User: How does this starting nanobody sit on its target, the bacterial nitrogen regulatory protein P-II?

Nanobody: EVQLVESGGGLVQPGGSLRLSCAASGFTFSQRPMSWVRQAPGKGLEWIGRIRIFGTINYNPSLKSLVTISRDNSKNTLYLQMNSLRAEDTATYYCARAKYGITRRIDRESDYWGQGTTVTVSS

Target: MIRVVCFIRPHRLEPVKSAISALGISGLSVSDVRGTGNSPERADFFGGDEGVVALPIRARLEVVVPDDMVDTVTDAIVETAQTGEPGDGKIFLERVIDAVRIRTEERGEEAV

The predicted pose of the binder on its target:
């Protein structure tokens, strides 16, 4: 099992959610986060009179998928989130060693 | 076993049109990006384009005006429509299952290839 964690432009959230749903995958979690990413901040005001760096809002989306779906889900997220401009975001893949459904005590992929 | 079978090649006159088909089996076609690649006699492989699972198409910019890629997931079939064909479009055309990633390297772009179908553009 792999947890797919992506940071995407907020306006791309709905297309990405729809794409994941169309693949028959459920159990999404979404949060708003702030971050700079890898975009260079040449006008970050560190040569000027301000010490505050703006942190653009991004949508954080998480879903746990079977190993054989990782590439499909990752490609679907890229296809629907990509604009081609800096700041499109990133996807991180995290190994999930086990899952437990609290209500039933089911373990592994049965719990997801 | 993954199988990709191209068809629709043949002899066509300059200025003509041709539609190639690729029948796919042995995998979930609707969940994979697919590509077309060609090889002219005595030349290297040339990437034509890729169609992704929700229909986004990336074309080789030098061929974009000449080709249209489409897919029919209900028939597990990939298509290449070619128009205004010229003698330089004479090649073996391959259907390929694309790998995920960002590479334009032809040997890393795809993990399974068909046997190809030959298109000859000649008067």
């Amino acid at each position: 099992m792999i947890r797919v964690v992506c940071f995407i432009r907020p306006h791309r959230l709905e297309p990405v959610k729809s794409a994941i749903s169309a693949l028959g995958i459920s159990g999404l979690s979404v949060s708003d986060v702030r971050g700079t990413g890898n975009s260079p901040e040449r006008a970050d005001f560190f040569g000027g009179d301000e010490g505050v760096v703006a942190l653009p809002i991004r949508a954080r989306l998480e879903v746990v998928v079977p190993d054989d779906m990782v590439d499909t889900v990752t490609d679907a997220i890229v296809e629907t989130a990509q604009t081609g401009e800096p700041g499109d975001g990133k996807i991180f893949l995290e190994r999930v060693i086990d899952a437990v459904r609290i209500r039933t005590e089911e373990r592994g992929e049965e719990a997801v | 076993e993954v199988q990709l079978v191209e068809s629709g090649g043949g002899l066509v006159q300059p200025g003509g049109s041709l539609r190639l088909s690729c029948a796919a089996s042995g995998f979930t076609f609707s969940q994979r990006p697919m590509s077309w690649v060609r090889q002219a006699p005595g030349k290297g492989l040339e990437w034509i384009g890729r169609i992704r699972i929700f229909g986004t198409i990336n074309y080789n910019p030098s061929l974009k005006s000449l080709v249209t890629i489409s897919r029919d997931n209900s028939k597990n079939t990939l298509y290449l429509q070619m128009n205004s064909l010229r003698a330089e479009d004479t090649a073996t055309y391959y259907c390929a299952r694309a790998k995920y990633g960002i590479t334009r390297r032809i040997d890393r772009e795809s993990d399974y290839w068909g046997q190809g179908t030959t298109v000859t553009v000649s008067s």

Expert: It lies against a helical surface. Every structure and effect described here is predicted, with no binding measurements behind it. Numbering runs sequentially along each chain, without an antibody scheme.

In the binder's CDR2, I53, F54, G55 and T56 make backbone hydrogen bonds to target E79. F54 also rests on target A19, A22, L23 and A76, while R52 pairs with target D75. Q31 in CDR1 and Y100 in CDR3 both meet target T72.

User: Binder R52 salt-bridges target D75, and both it and T56 touch target E79. Does R52S with T56F gain or lose affinity?

Expert: It loses a great deal of predicted affinity. No reliable pose emerges. Lost contacts around target E79 may be responsible, but the swaps cannot be separated.

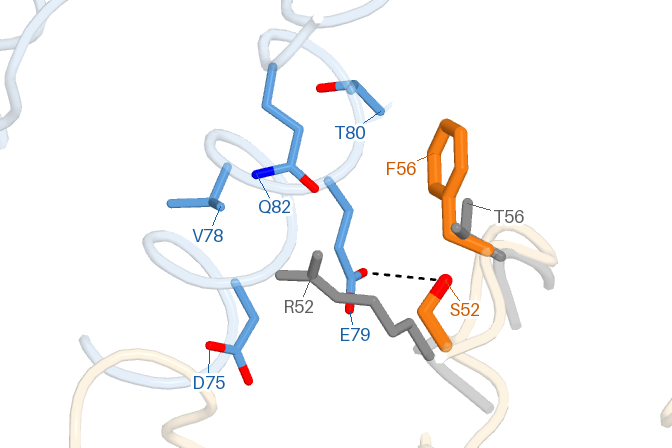
R52S and T56F near target D75, E79 and Q82, with old side chains gray, new ones orange and target residues blue. Each close-up shows one of several predicted models, with close polar atoms joined by dashes; the text follows the consensus of the predictions, so the two can differ.

User: Binder I53 bonds to target E79, and Y100 lies against target D71, T72 and D75. Would I53N with Y100K loosen the grip?

Expert: Yes, the modelled grip loosens sharply. The binder's placement becomes uncertain, and either swap could be the cause.

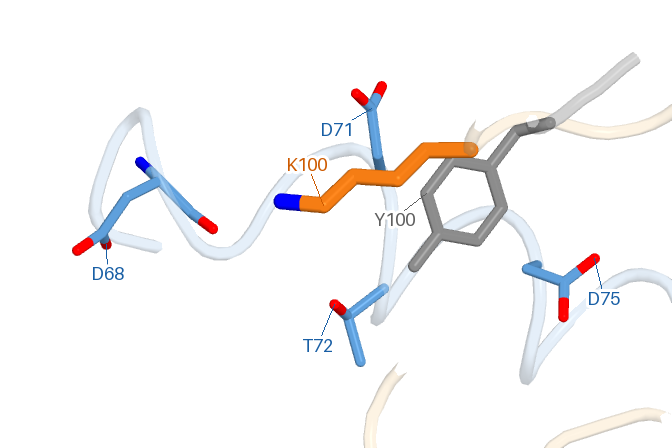
Y100K, laid onto the earlier pose, near target D71, T72 and D75.

User: Would I53R alone, at that backbone contact with target E79, destabilise the complex?

Expert: Yes, strong destabilisation is predicted, with no dependable pose. A long, charged side chain may fit poorly so close to the target helix.

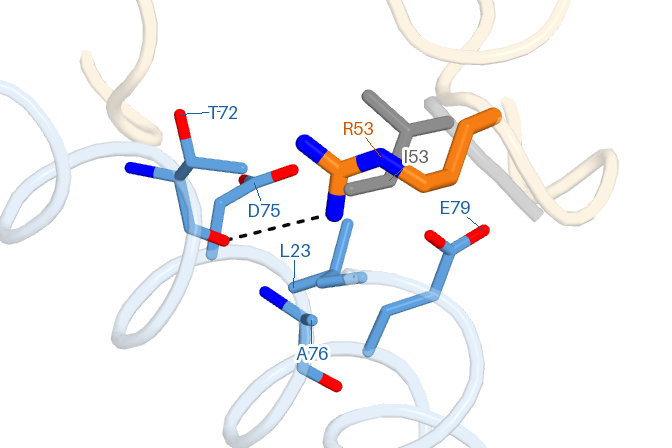
I53R near target T72, D75, A76 and E79.

User: Binder G55 and T56 both hydrogen-bond to target E79. Is G55R with T56R an improvement or a regression?

Expert: A predicted regression, without a settled pose. Although arginine complements glutamate in charge, two bulky residues may disturb the loop holding it.

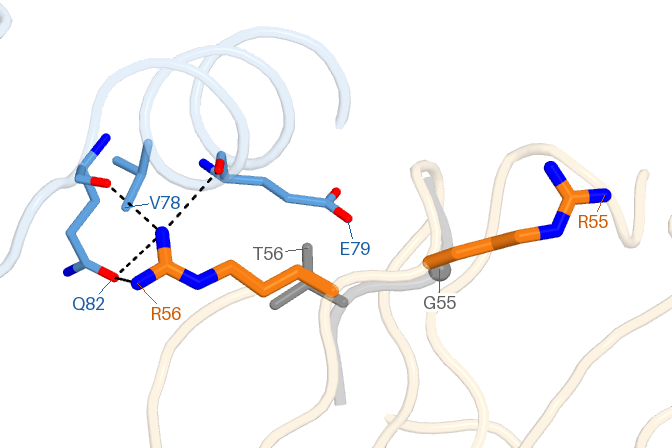
G55R and T56R near target V78, E79 and Q82.

User: Binder Q31 touches target L23 and T72, and R52 pairs with target D75. What is the effect of Q31D with R52Y?

Expert: Negative, and heavily so in the prediction. No trustworthy pose remains. An acid near target L23 or a rigid ring at binder position 52 could be unsuitable.

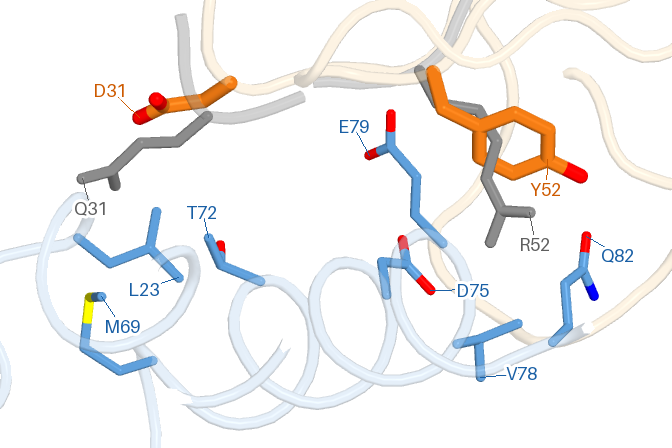
Q31D and R52Y near target L23, T72, D75 and E79.

User: Does I53V, where the binder's backbone meets target E79, gain or lose affinity?

Expert: Neither, as computed, so the start remains the best design so far. Valine keeps the backbone bond, suggesting that a modest, branched hydrophobic residue suits this spot.

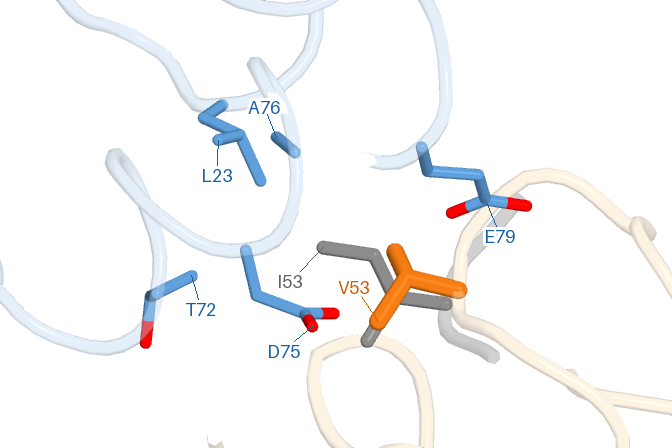
I53V near target T72, A76 and E79.

User: Binder T103 and I106 have no lasting target contact. Would T103S with I106V loosen the grip?

Expert: No, the expected grip stays about the same. Neither replacement engages the target, which probably explains it, and neither is kept.

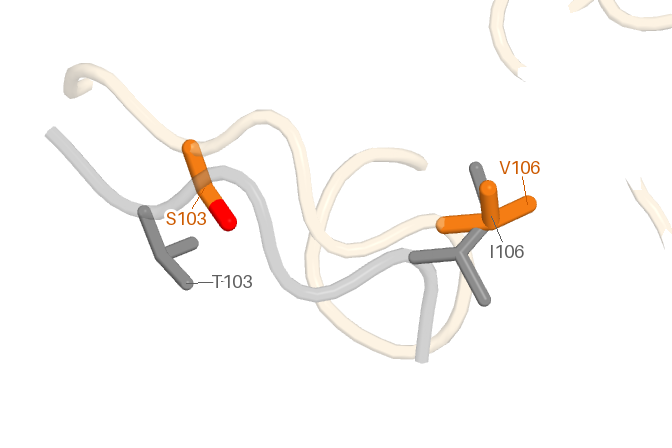
T103S and I106V, with no target residue close enough to draw.

User: Binder Q31 rests on target L23 and T72. Would you expect Q31Y to destabilise the complex?

Expert: No, the complex is predicted to be stabilised, making this the best design so far. Tyrosine keeps both contacts and adds target M69. Its broad ring plausibly covers the leucine and methionine better than glutamine does.

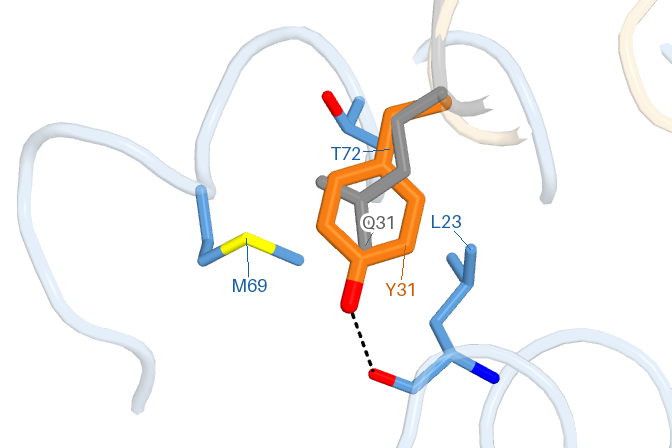
Q31Y near target L23, M69 and T72.

User: Binder Y31 now covers target L23, M69 and T72. Is Y31F an improvement or a regression?

Expert: Neither; it is modelled on par, and tyrosine stays. Phenylalanine covers the same residues and adds a backbone hydrogen bond to target T72. The ring seems to matter more than the hydroxyl.

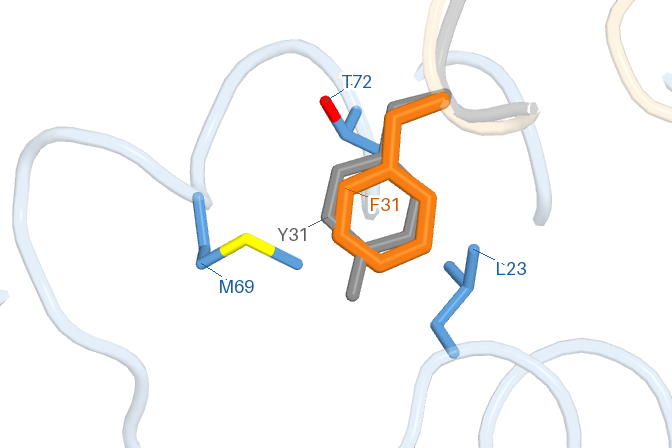
Y31F near target L23, M69 and T72.

User: What is the effect of Y31E, on that same patch, together with D111G, at a binder position without steady target contact?

Expert: Strongly negative, by prediction, leaving the pose unresolved. Putting charge in place of a ring on a largely nonpolar patch is a likely cause, though D111G may contribute.

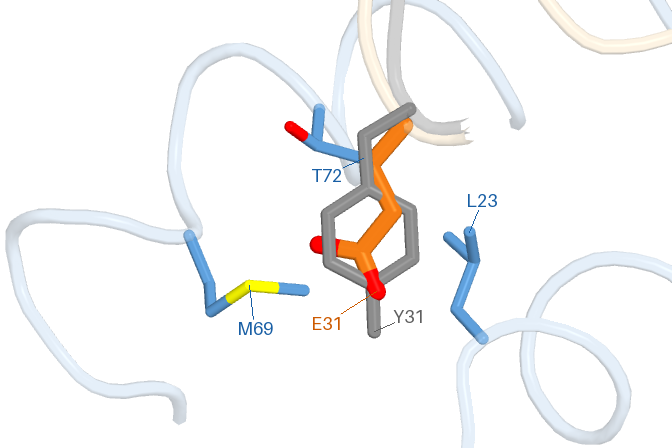
Y31E near target L23, M69 and T72.

User: Binder T56 bonds to target E79, while Y100 touches target D71, T72 and D75. Does T56H with Y100D gain or lose affinity?

Expert: It loses predicted affinity. Histidine preserves the contacts with target E79, but aspartate touches only target D71, putting like charges together. That repulsion and the lost tyrosine contacts seem the likelier explanation.

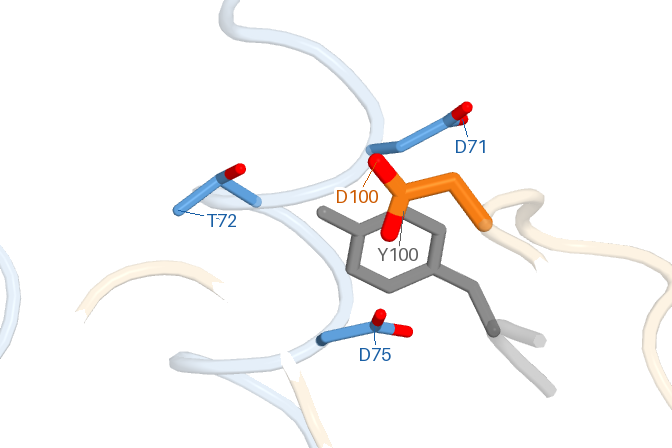
Y100D near target D71, T72 and D75.

User: Binder I53 still holds target E79 through its backbone. Would I53W loosen the grip?

Expert: Yes, the computed grip is far looser, and no convincing placement appears. Tryptophan is probably too large for a space that accepts isoleucine or valine.

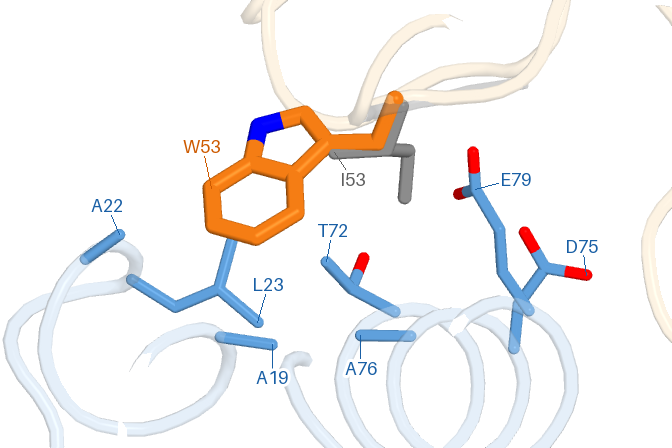
I53W, laid onto the earlier pose, near target L23, T72, A76 and E79.

User: Neither binder I102 nor D111 consistently touches the target. Would I102G with D111F destabilise the complex?

Expert: No, stabilisation is predicted, and both swaps join Y31 in the best design so far. G102 only grazes target D75, and F111 makes no steady contact.

Elsewhere, binder Y31 gains a backbone bond to target T72, binder P33 meets target D75, and binder I53 meets target T72. Binder Y100 gives up its packing on target D71 and D75 and its bond to T72. The loops may be resettling, but neither swap can take the credit alone.

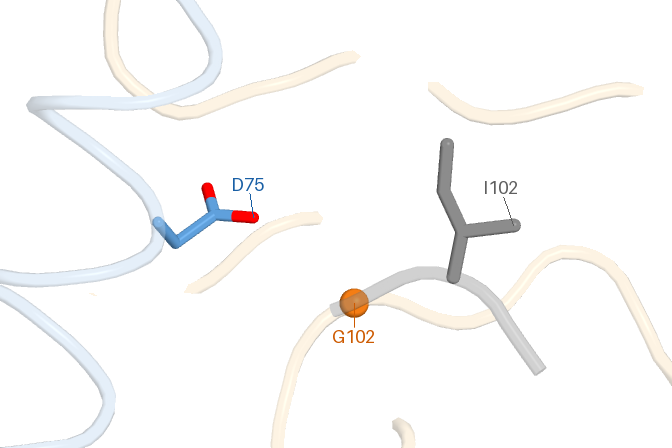
I102G near target D75, with the old binder laid onto the new pose.

User: Binder T56 bonds to target E79, and G102 sits by target D75. Is T56Y with G102N an improvement or a regression?

Expert: A large predicted regression. There is no reliable pose to explain it, though the earlier design containing T56F also fares badly, hinting that large rings crowd this position.

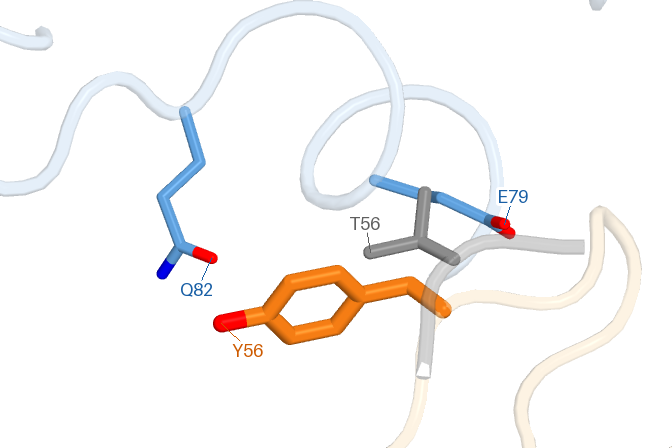
T56Y near target E79 and Q82.

User: Binder R52 salt-bridges target D75 and leans on E79. What is the effect of R52M?

Expert: Positive, as modelled, giving a new best design so far. Methionine lies against target D75 and E79, and binder R104 gains a hydrogen bond to target Q82. The salt bridge appears dispensable when a flexible, nonpolar chain fills the space.

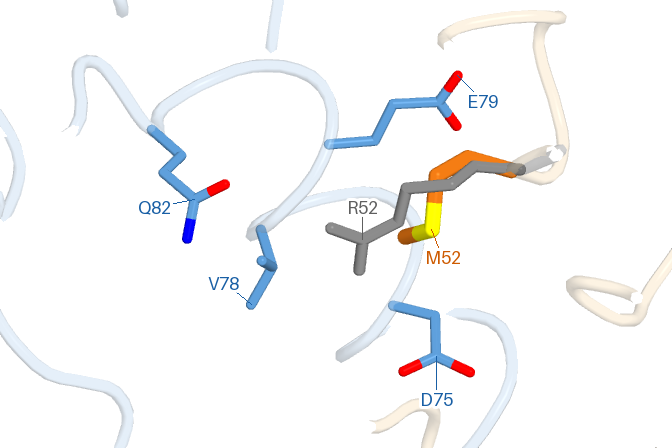
R52M near target D75, E79 and Q82.

User: Binder Y100 now just brushes target D71, and G102 makes a backbone bond to target D75. Does Y100R with G102I gain or lose affinity?

Expert: It gains predicted affinity, and both swaps are carried forward. R100 forms a salt bridge with target D71. The restored I102 keeps the backbone bond and nestles against target D75 and V78, although binder R104 loses its bond to target Q82. Charge pairing and added packing may both help.

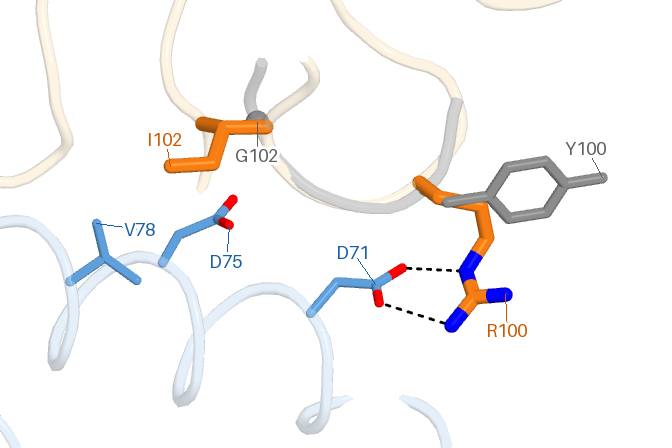
Y100R and G102I near target D71, D75 and V78.

User: Binder Y31 covers target L23, M69 and T72, and T56 bonds to target E79 through backbone and side chain. Would Y31H with T56V loosen the grip?

Expert: No, the predicted grip is about the same, and neither swap is kept. Histidine loses target L23, and valine loses the side-chain bond to target E79. The contacts do not explain why this costs so little.

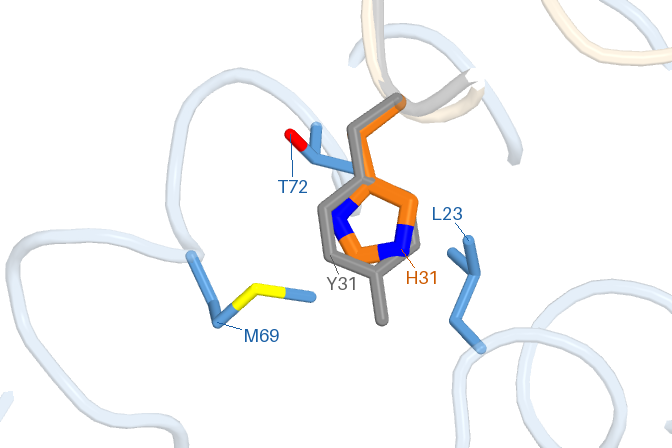
Y31H near target L23, M69 and T72.

User: Binder F54 lies on target A19, A22, L23, A76 and E79, with binder T56 also holding that glutamate. Would F54I with T56H destabilise the complex?

Expert: Yes, severe destabilisation is expected. Histidine keeps threonine's contacts, but isoleucine loses target A22, L23 and A76. The missing ring is the likelier cause, though neither swap is isolated.

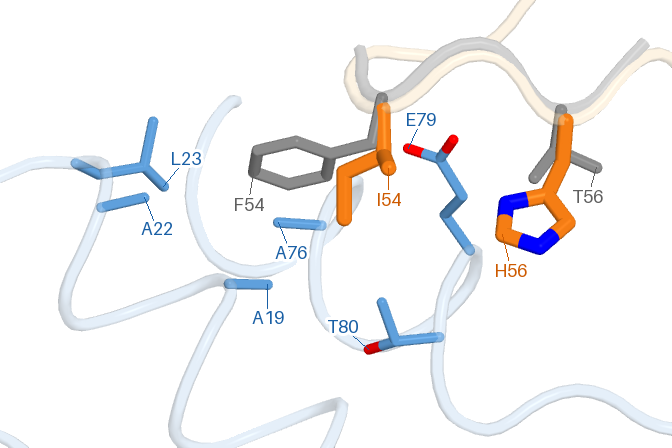
F54I and T56H near target A19, A22, L23, A76 and E79.

User: Which design is best overall?

Expert: The one carrying Q31Y, R52M, Y100R and D111F, with position 102 back at isoleucine. It is predicted to bind far better than the start, through a confidently modelled interface.

Its sequence: EVQLVESGGGLVQPGGSLRLSCAASGFTFSYRPMSWVRQAPGKGLEWIGRIMIFGTINYNPSLKSLVTISRDNSKNTLYLQMNSLRAEDTATYYCARAKRGITRRIDRESFYWGQGTTVTVSS

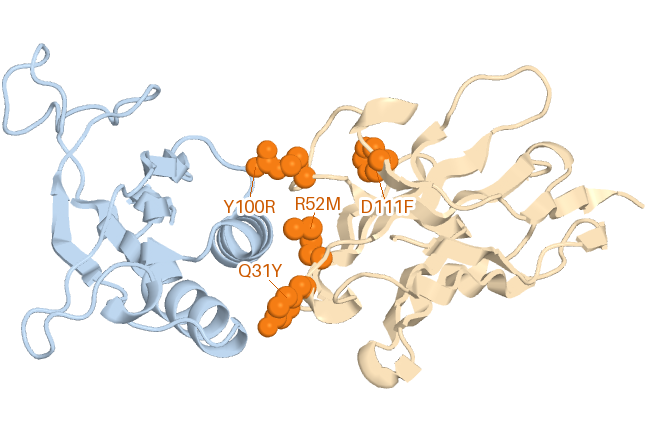
The whole final complex, target pale blue and binder pale orange, with side chains that differ from the start as orange spheres.

User: What does this target want from a binder?

Expert: The predictions favor a backbone at binder positions 53 to 56 that holds target E79, with F54 covering the neighboring nonpolar patch. They favor an aromatic ring at binder 31 against target M69 and T72, methionine at binder 52, and isoleucine or valine at 53. In the best design, binder R32 and R100 pair with target D71, and binder I102 covers target D75 and V78.

They disfavor arginine or tryptophan at binder 53. Less certainly, because the evidence comes from paired swaps, they argue against acids at 31 or 100, serine or tyrosine at 52, large side chains at 55 and 56, and losing the ring at 54.